# Substitutions in a minibinder against Chromobacterium fructose-1,6-bisphosphatase

The starting design is a 67-residue helical minibinder that lays its first helix across strands of fructose-1,6-bisphosphatase from Chromobacterium. All structures here are computed, and every binding outcome is a prediction drawn from a modelled interface, not a measurement.

Target sequence: MTSAGFDTRCRHAHSVEEFSYLWDGSEEGWVLWRIRDDRSQISLNFDTAGPSISQIKILKKIIPAYQALSASELLKTLRGKSCLEFEELSGREAKVIADKLKQAGMQCIEKVSRQIRYGFIKNGSMFLTVENDLLHQAVVERAIKECMPMHDMES

Starting design: STDRLIDFLVLMEPQIRVDVGKLDFEKAEKEFLDLLERQGPSEEEKKKFLAQLESIKKLYEEYMRQQ

Predicted complex (target, then binder):
């Protein structure tokens, strides 16, 4: 029996037909979640060949990874850079950080990438993830063709 | 690729927001960590995924407190 958190029976599956239990009515409670997963990359513009001292103080206040660095260490790290690109974040996380940076007077640009992700959930509690990328896509496409119940969600 | 790890994390957040009581987080955490080991990402990528999982754990704990 699979655990309540994860269905592992088809971990090594090779074909879509091994997932027919998702849509053939033999197991109740399976739903396909279609999740809008917005990602955002934040970029800062310093107007110069690196941040000013006031900008360093703002970065240390808002960006946890920079709090452990001394102001001189952070300045040395960012010297010569007219811009700073952060790693891509979820849209929720990015908005919080970008709003704080903009409120502090930083020139801040957000590049939004919109992605749709799919997952299979039984009874709102047991997840199935098809580990192979091509098989995952094929299983999702087949589940849609078979009119599996689908819920639209945001991450 | 690491897309299936991302899918797993992205699935947990809306479940927490909609009905946290249905999520067995300890079990989901274990299954995610097992998937992380099977996928074998770089140490740098692994650190990023573990940080994201910790963020989701904090969200879960917040919502559980509000029940």
């Amino acid at each position: 029996m699979t655990s309540a958190g994860f269905d592992t029976r088809c971990r090594h599956a090779h074909s879509v037909e091994e997932f027919s239990y998702l849509w053939d009515g033999s197991e109740e409670g399976w739903v396909l979640w279609r999740i809008r997963d917005d990602r955002s990359q934040i970029s800062l513009n310093f107007d110069t060949a690196g941040p000013s001292i006031s900008q360093i103080k703002i970065l240390k206040k808002i960006i946890p990874a920079y709090q452990a660095l001394s102001a001189s260490e952070l300045l040395k790290t960012l010297r010569g850079k007219s811009c700073l690109e952060f790693e891509e974040l979820s849209g929720r996380e990015a908005k919080v950080i970008a709003d704080k940076l903009k409120q502090a007077g930083m020139q801040c640009i957000e590049k939004v990438s919109r992605q749709i992700r799919y997952g299979f959930i039984k009874n709102g509690s047991m997840f199935l993830t098809v580990e192979n990328d091509l098989l995952h896509q094929a299983v999702v496409e087949r589940a849609i063709k078979e009119c599996m119940p689908m819920h639209d969600m945001e991450s | 690729s690491t897309d299936r790890l991302i899918d797993f994390l992205v699935l947990m957040e809306p479940q927490i927001r909609v009905d946290v009581g249905k999520l067995d987080f300890e079990k989901a955490e274990k299954e995610f960590l097992d998937l992380l080991e099977r996928q074998g990402p770089s140490e740098e990528e692994k650190k990023k995924f573990l940080a994201q999982l910790e963020s989701i754990k904090k969200l879960y704990e917040e919502y559980m407190r509000q029940q």

Residues belong to the binder unless marked as the target's. On helix 1, Phe8, Val10, Leu11 and Pro14 cover a hydrophobic surface that includes target Phe6, Trp33, Ile35 and Phe127. Arg4 and Asp7 form salt bridges with target Asp133 and Arg117, respectively, while Arg38 on helix 2 pairs with target Glu131. Each mutant is made from, and compared with, the best design so far, called the incumbent.

## Mutant 1

Asp3 to Tyr, in helix 1, is predicted to weaken binding greatly. The substitution removes a negative charge near target Asp133, but the mutant cannot be placed reliably. The bulky ring may fit poorly, although no contacts are available to confirm this.

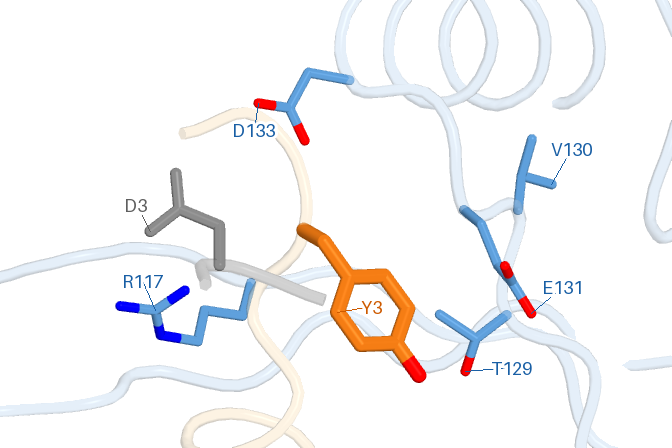
Asp3 to Tyr, overlaid on the earlier pose, with the old side chain gray, the new one orange and target residues, including Arg117 and Asp133, blue. Here and below, any dashes link polar atoms that lie close in one sampled model; only those that persist from model to model count as bonds in the text.

## Mutant 2

With Asp3 to Glu, Val10 to Phe and Gln15 to Met, predicted binding is reduced. Glu3 pairs with target Arg117, and Phe10 extends to target Arg39 and Ser155. Met15, however, loses glutamine's hydrogen bond to the target Gly124 backbone and its contact with target Phe127, which may outweigh the gains.

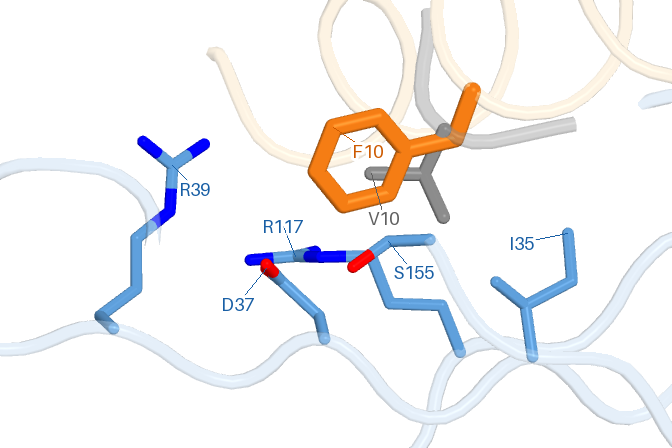
Val10 to Phe beside target Ile35, Asp37, Arg39, Arg117 and Ser155.

## Mutant 3

Arg4 to His scores below the incumbent. Arginine lies along target Thr129 to Glu131 and pairs with target Asp133, whereas histidine engages only target Glu131, bonding to its backbone. The shorter, mostly neutral side chain probably lacks the reach and charge for this acidic patch.

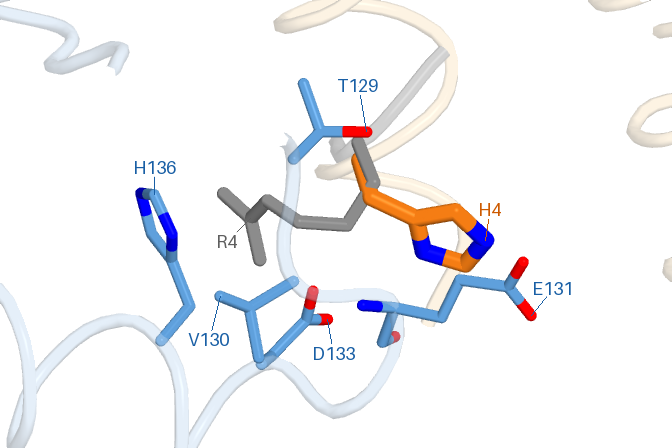
Arg4 to His near target Glu131, Asp133 and His136.

## Mutant 4

Changing Phe8 to Leu sharply reduces predicted binding. Phenylalanine touches target Phe6 and Phe127, while leucine reaches only the former. A broad aromatic ring appears to fit here better than a smaller, branched group.

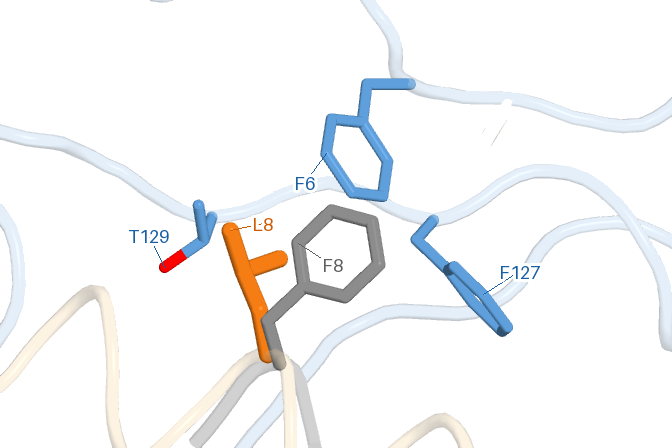
Phe8 to Leu with target Phe6, Phe127 and Thr129.

## Mutant 5

Gln52 to Arg, in helix 3, is predicted to strengthen binding and is carried forward. Glutamine has no steady partner, and arginine approaches the like-charged target Arg39, which does not explain the gain. Nearby target Asp37 may attract it, and a new salt bridge between Glu31 and target Arg11 may also contribute.

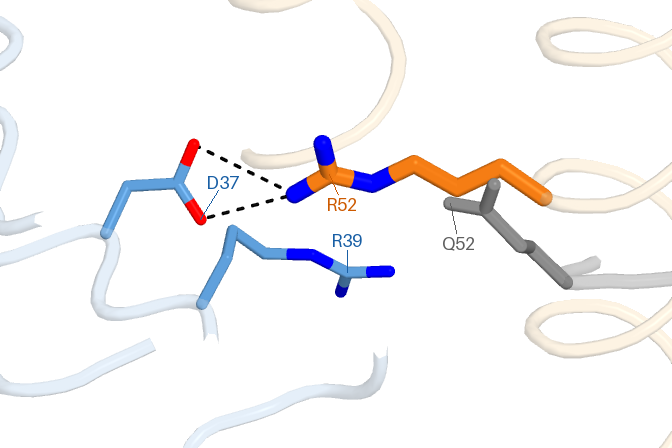
Gln52 to Arg near target Asp37 and Arg39.

## Mutant 6

Together, Phe8 to Asn, Gln15 to Asn and Lys22 to Arg score far below the incumbent. No dependable pose emerges. Losing the Phe8 ring from target Phe127 is a plausible cause, given mutant 4, but the substitutions are not separated.

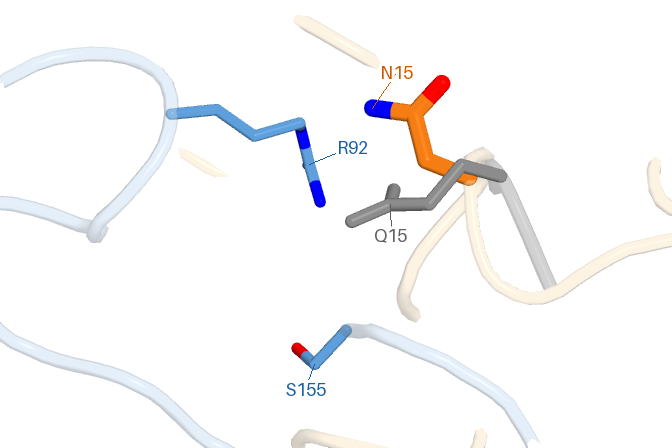
Gln15 to Asn, overlaid on the earlier pose, with target Arg92 and Ser155.

## Mutant 7

Asp24 to Met with Glu31 to Tyr greatly reduces predicted binding. In the incumbent, loop residue Asp24 grazes target Ala4, and Glu31 meets target Phe6 and Arg11. The mutant's placement is uncertain, so its contacts cannot explain the loss.

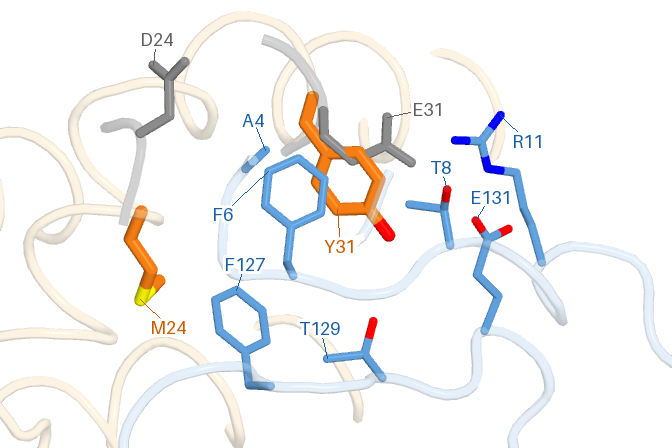
Glu31 to Tyr and Asp24 to Met, overlaid on the earlier pose, near target Ala4, Phe6 and Arg11.

## Mutant 8

Leu11 to Gln scores far below the incumbent. Leucine sits centrally, against target Ile35, Gly119, Ile121 and Phe127, and the mutant has no reliable pose. In this version of helix 1, the polar amide apparently fails to compensate for the lost hydrophobic packing.

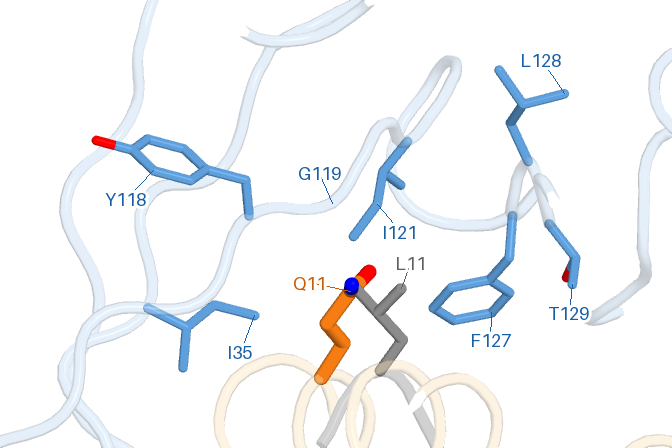
Leu11 to Gln among target Ile35, Gly119, Ile121 and Phe127.

## Mutant 9

Replacing Lys22 with Glu is predicted to weaken binding. This loop residue only brushes target Ser125 as lysine, and target Gly124 and Ser125 as glutamate. Such marginal contacts leave the cost of the charge reversal unexplained.

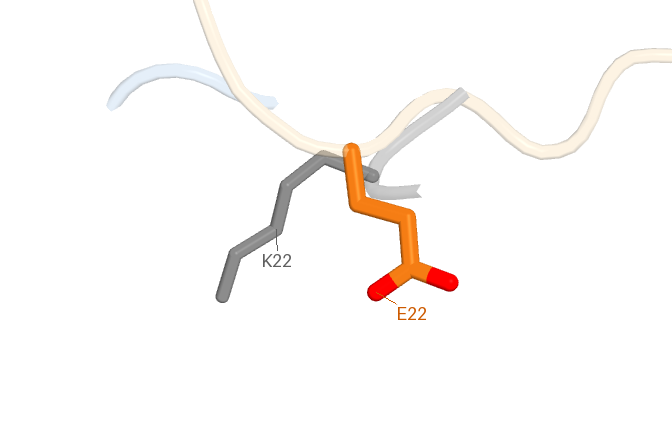
Lys22 to Glu, with the old binder overlaid on the new pose and no target residue close enough to draw.

## Mutant 10

With Pro14 to Ala and Lys58 to Val, predicted binding is improved, and both join the incumbent. Pro14 has no steady contact in the preceding model, whereas Ala14 and nearby Val18 both rest against target Trp33 and Met153. Removing a proline may let helix 1 settle more regularly on the strands. Position 58, in helix 3, has no steady target contact either way, but its contribution cannot be excluded.

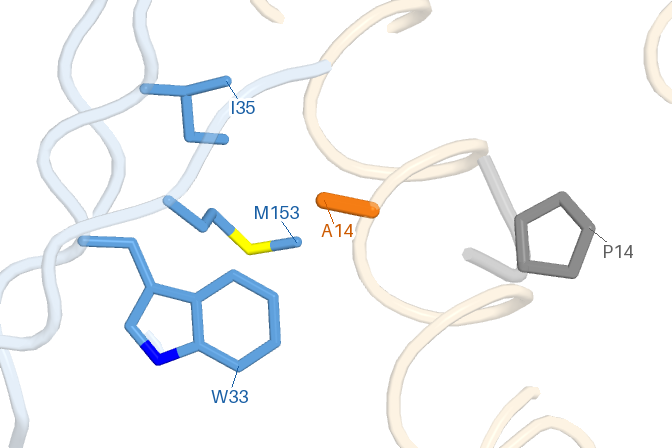
Pro14 to Ala near target Trp33, Ile35 and Met153, with the old binder overlaid on the new pose.

## Mutant 11

Asp3 to Ala and Val10 to Ala leave predicted binding essentially unchanged, so the incumbent stays. Position 3 gives up a salt bridge to target Arg117, while Ala10 still touches target Ile35 and Arg117. Both larger side chains seem dispensable, perhaps because Leu11 and Ala14 gain contact with target Ile35.

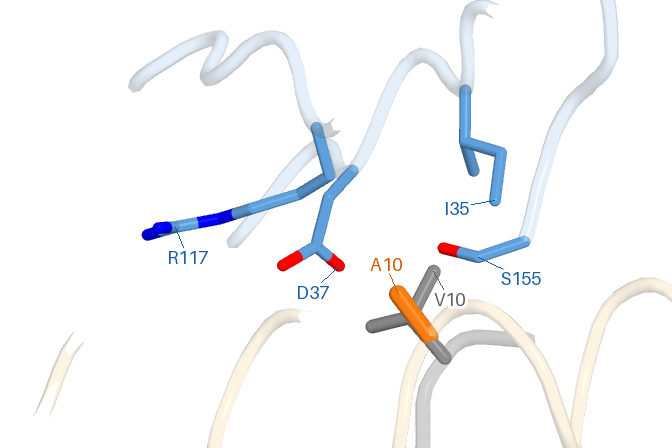
Val10 to Ala beside target Ile35, Asp37 and Arg117.

## Mutant 12

The combination of Asp7 to Glu, Arg17 to Lys and Glu31 to Lys scores about level with the incumbent and is not kept. Glu7 trades the salt bridge with target Arg117 for hydrogen bonds to target His136 and the target Tyr118 backbone. Lys31 loses the pairing with target Arg11, and Lys17 only skims target Ser155. Gains and losses may cancel.

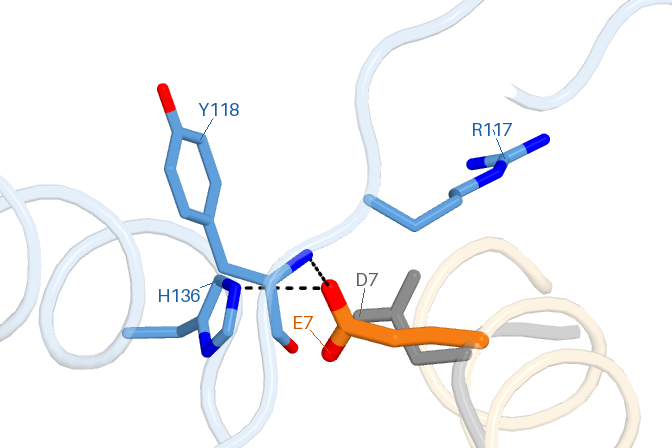
Asp7 to Glu with target Arg117, Tyr118 and His136.

## Mutant 13

Arg4 to Gln, Gln15 to Phe and Leu23 to Phe reduce predicted binding. Gln4 hydrogen-bonds to target Asp133 but cannot form a salt bridge. Phe15 spreads onto target Trp33 but loses the bond to the target Gly124 backbone, while position 23 stays on target Phe127. The polar losses echo mutants 2 and 3 and may be responsible.

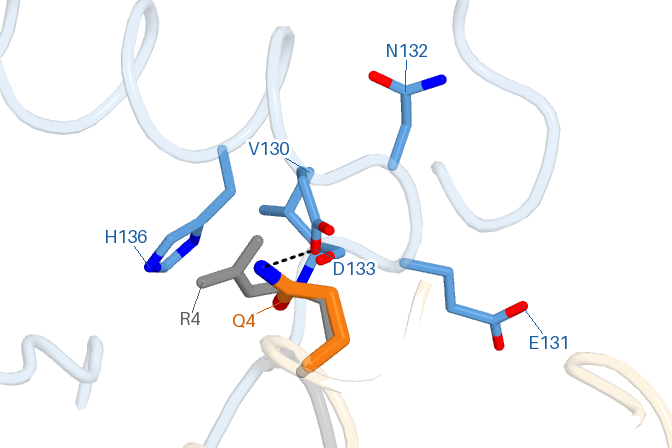
Arg4 to Gln near target Glu131, Asn132 and Asp133.

## Mutant 14

After Ile6 to Leu, Glu31 to Arg and Leu35 to Met, predicted binding is about the same, and the incumbent stands. The new side chains keep their respective contacts with target Arg117, Phe6 and Glu131. Position 31 again loses its salt bridge to target Arg11, suggesting that this pairing is not essential.

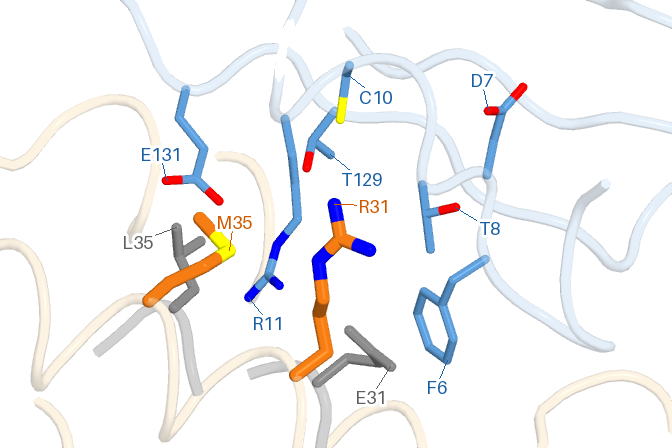
Glu31 to Arg and Leu35 to Met near target Phe6, Arg11 and Glu131.

## Mutant 15

Val10 to Ala, Leu11 to Gln and Val18 to Ala are together predicted to strengthen binding, and all are carried forward. Gln11 lies against target Ile35, Gly119 and Phe127 and hydrogen-bonds to the target Phe120 backbone, which leucine's side chain cannot do. Ala10 keeps target Asp37 and Arg117, while Ala18 largely withdraws from target Trp33 and Met153.

The same glutamine scores very poorly in mutant 8. Here it has alanines at positions 10, 14 and 18, and these small neighbours may let the helix sit where the amide can find its backbone partner. No mutant isolates which neighbour matters.

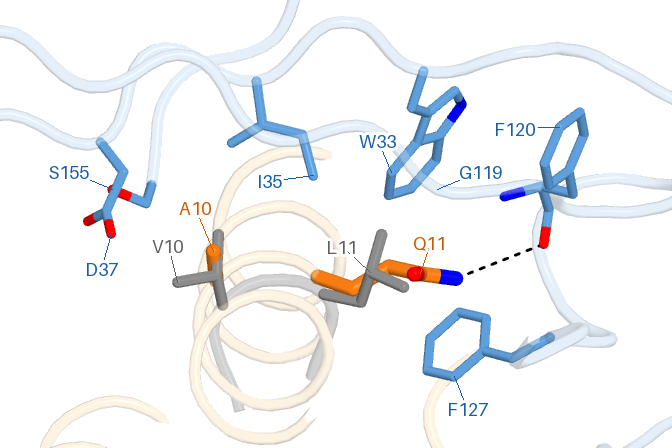
Leu11 to Gln and Val10 to Ala with target Ile35, Asp37, Gly119, Phe120 and Phe127.

## Mutant 16

Asp34 to Gly and Glu54 to Ala make no clear difference to predicted binding and are not retained. These positions, in helices 2 and 3, lack steady target contacts before and after, consistent with the neutral outcome.

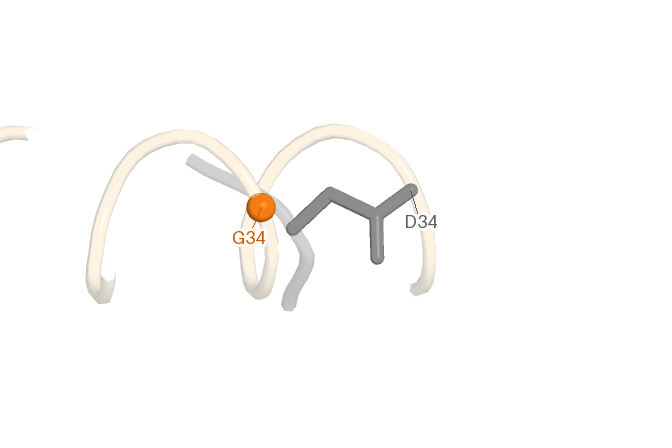
Asp34 to Gly, with no target residue near enough to show.

## Mutant 17

A mutant carrying Asp3 to Tyr, Phe8 to Tyr and Leu23 to Lys scores below the incumbent. Tyr3 touches target Asp133 but forfeits the salt bridge to target Arg117. Tyr8 meets target Phe6 and Phe127, while Lys23 loses leucine's hydrophobic contact with the latter. That loss may contribute, as may Tyr3, which is unfavorable alone in mutant 1.

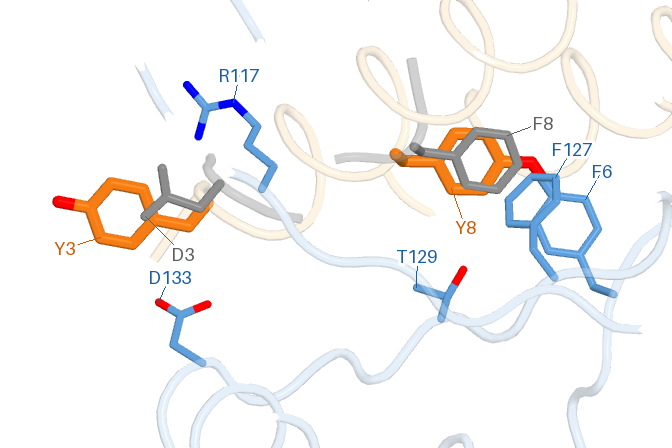
Phe8 to Tyr and Asp3 to Tyr near target Phe6, Arg117, Phe127 and Asp133.

## Mutant 18

Arg17 to Thr plus Arg38 to His is predicted to weaken binding. Arg17 reaches target Arg92 and bonds to the target Ser155 backbone, whereas threonine only grazes target Glu154. His38 replaces the salt bridge to target Glu131 with a hydrogen bond. Lost reach, lost charge or both could account for the decline.

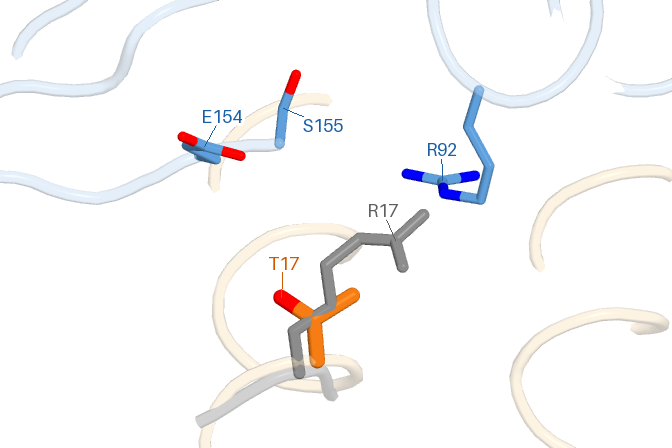
Arg17 to Thr with target Arg92, Glu154 and Ser155.

## Mutant 19

With Glu31 to Leu, Leu35 to His and Arg52 to Lys, predicted binding is reduced. Leu31 and His35 preserve contacts with target Phe6 and Glu131, respectively. Lys52 loses arginine's salt bridge to target Asp37 yet remains near target Arg39. This uncompensated repulsion is a plausible cause, though it is not tested alone.

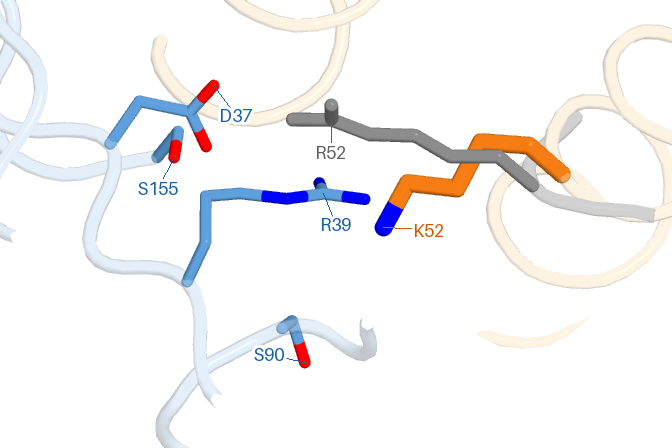
Arg52 to Lys near target Asp37 and Arg39.

## The final design

The best design is mutant 15, which scores far above the start in predicted binding and has a confidently modelled interface. It carries Val10 to Ala, Leu11 to Gln, Pro14 to Ala, Val18 to Ala, Gln52 to Arg and Lys58 to Val.

Final sequence: STDRLIDFLAQMEAQIRADVGKLDFEKAEKEFLDLLERQGPSEEEKKKFLARLESIKVLYEEYMRQQ

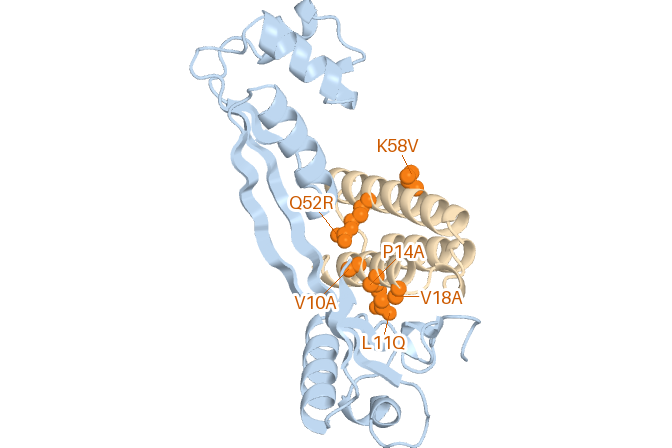
The final complex, with the target pale blue, the binder pale orange and side chains that differ from the start as orange spheres.

## What the target wants from a binder

The predictions favor a helix lying across the target's strands, with phenylalanine at position 8 against target Phe6 and glutamine at 15 bonding to the target Gly124 backbone. They favor glutamine at 11, bonded to the target Phe120 backbone, when alanines occupy 10, 14 and 18. With the original neighbours, leucine scores far better there.

Around this core, the predictions favor arginines that reach polar partners: Arg4 to target Asp133, Arg17 to the target Ser155 backbone, Arg38 to target Glu131 and Arg52 to target Asp37. Of these, only Arg4 and Arg52 are supported by single substitutions. A hydrophobic residue at 23 appears to suit target Phe127, while positions 34 and 54 and the charge at 31 seem tolerant in the combinations tried.

The predictions disfavor tyrosine at 3, shorter neutral residues at 4, loss of the ring at 8 and glutamate at 22. Mutants that exchange the hydrogen bond at 15 for hydrophobic bulk also score lower, though always alongside other substitutions.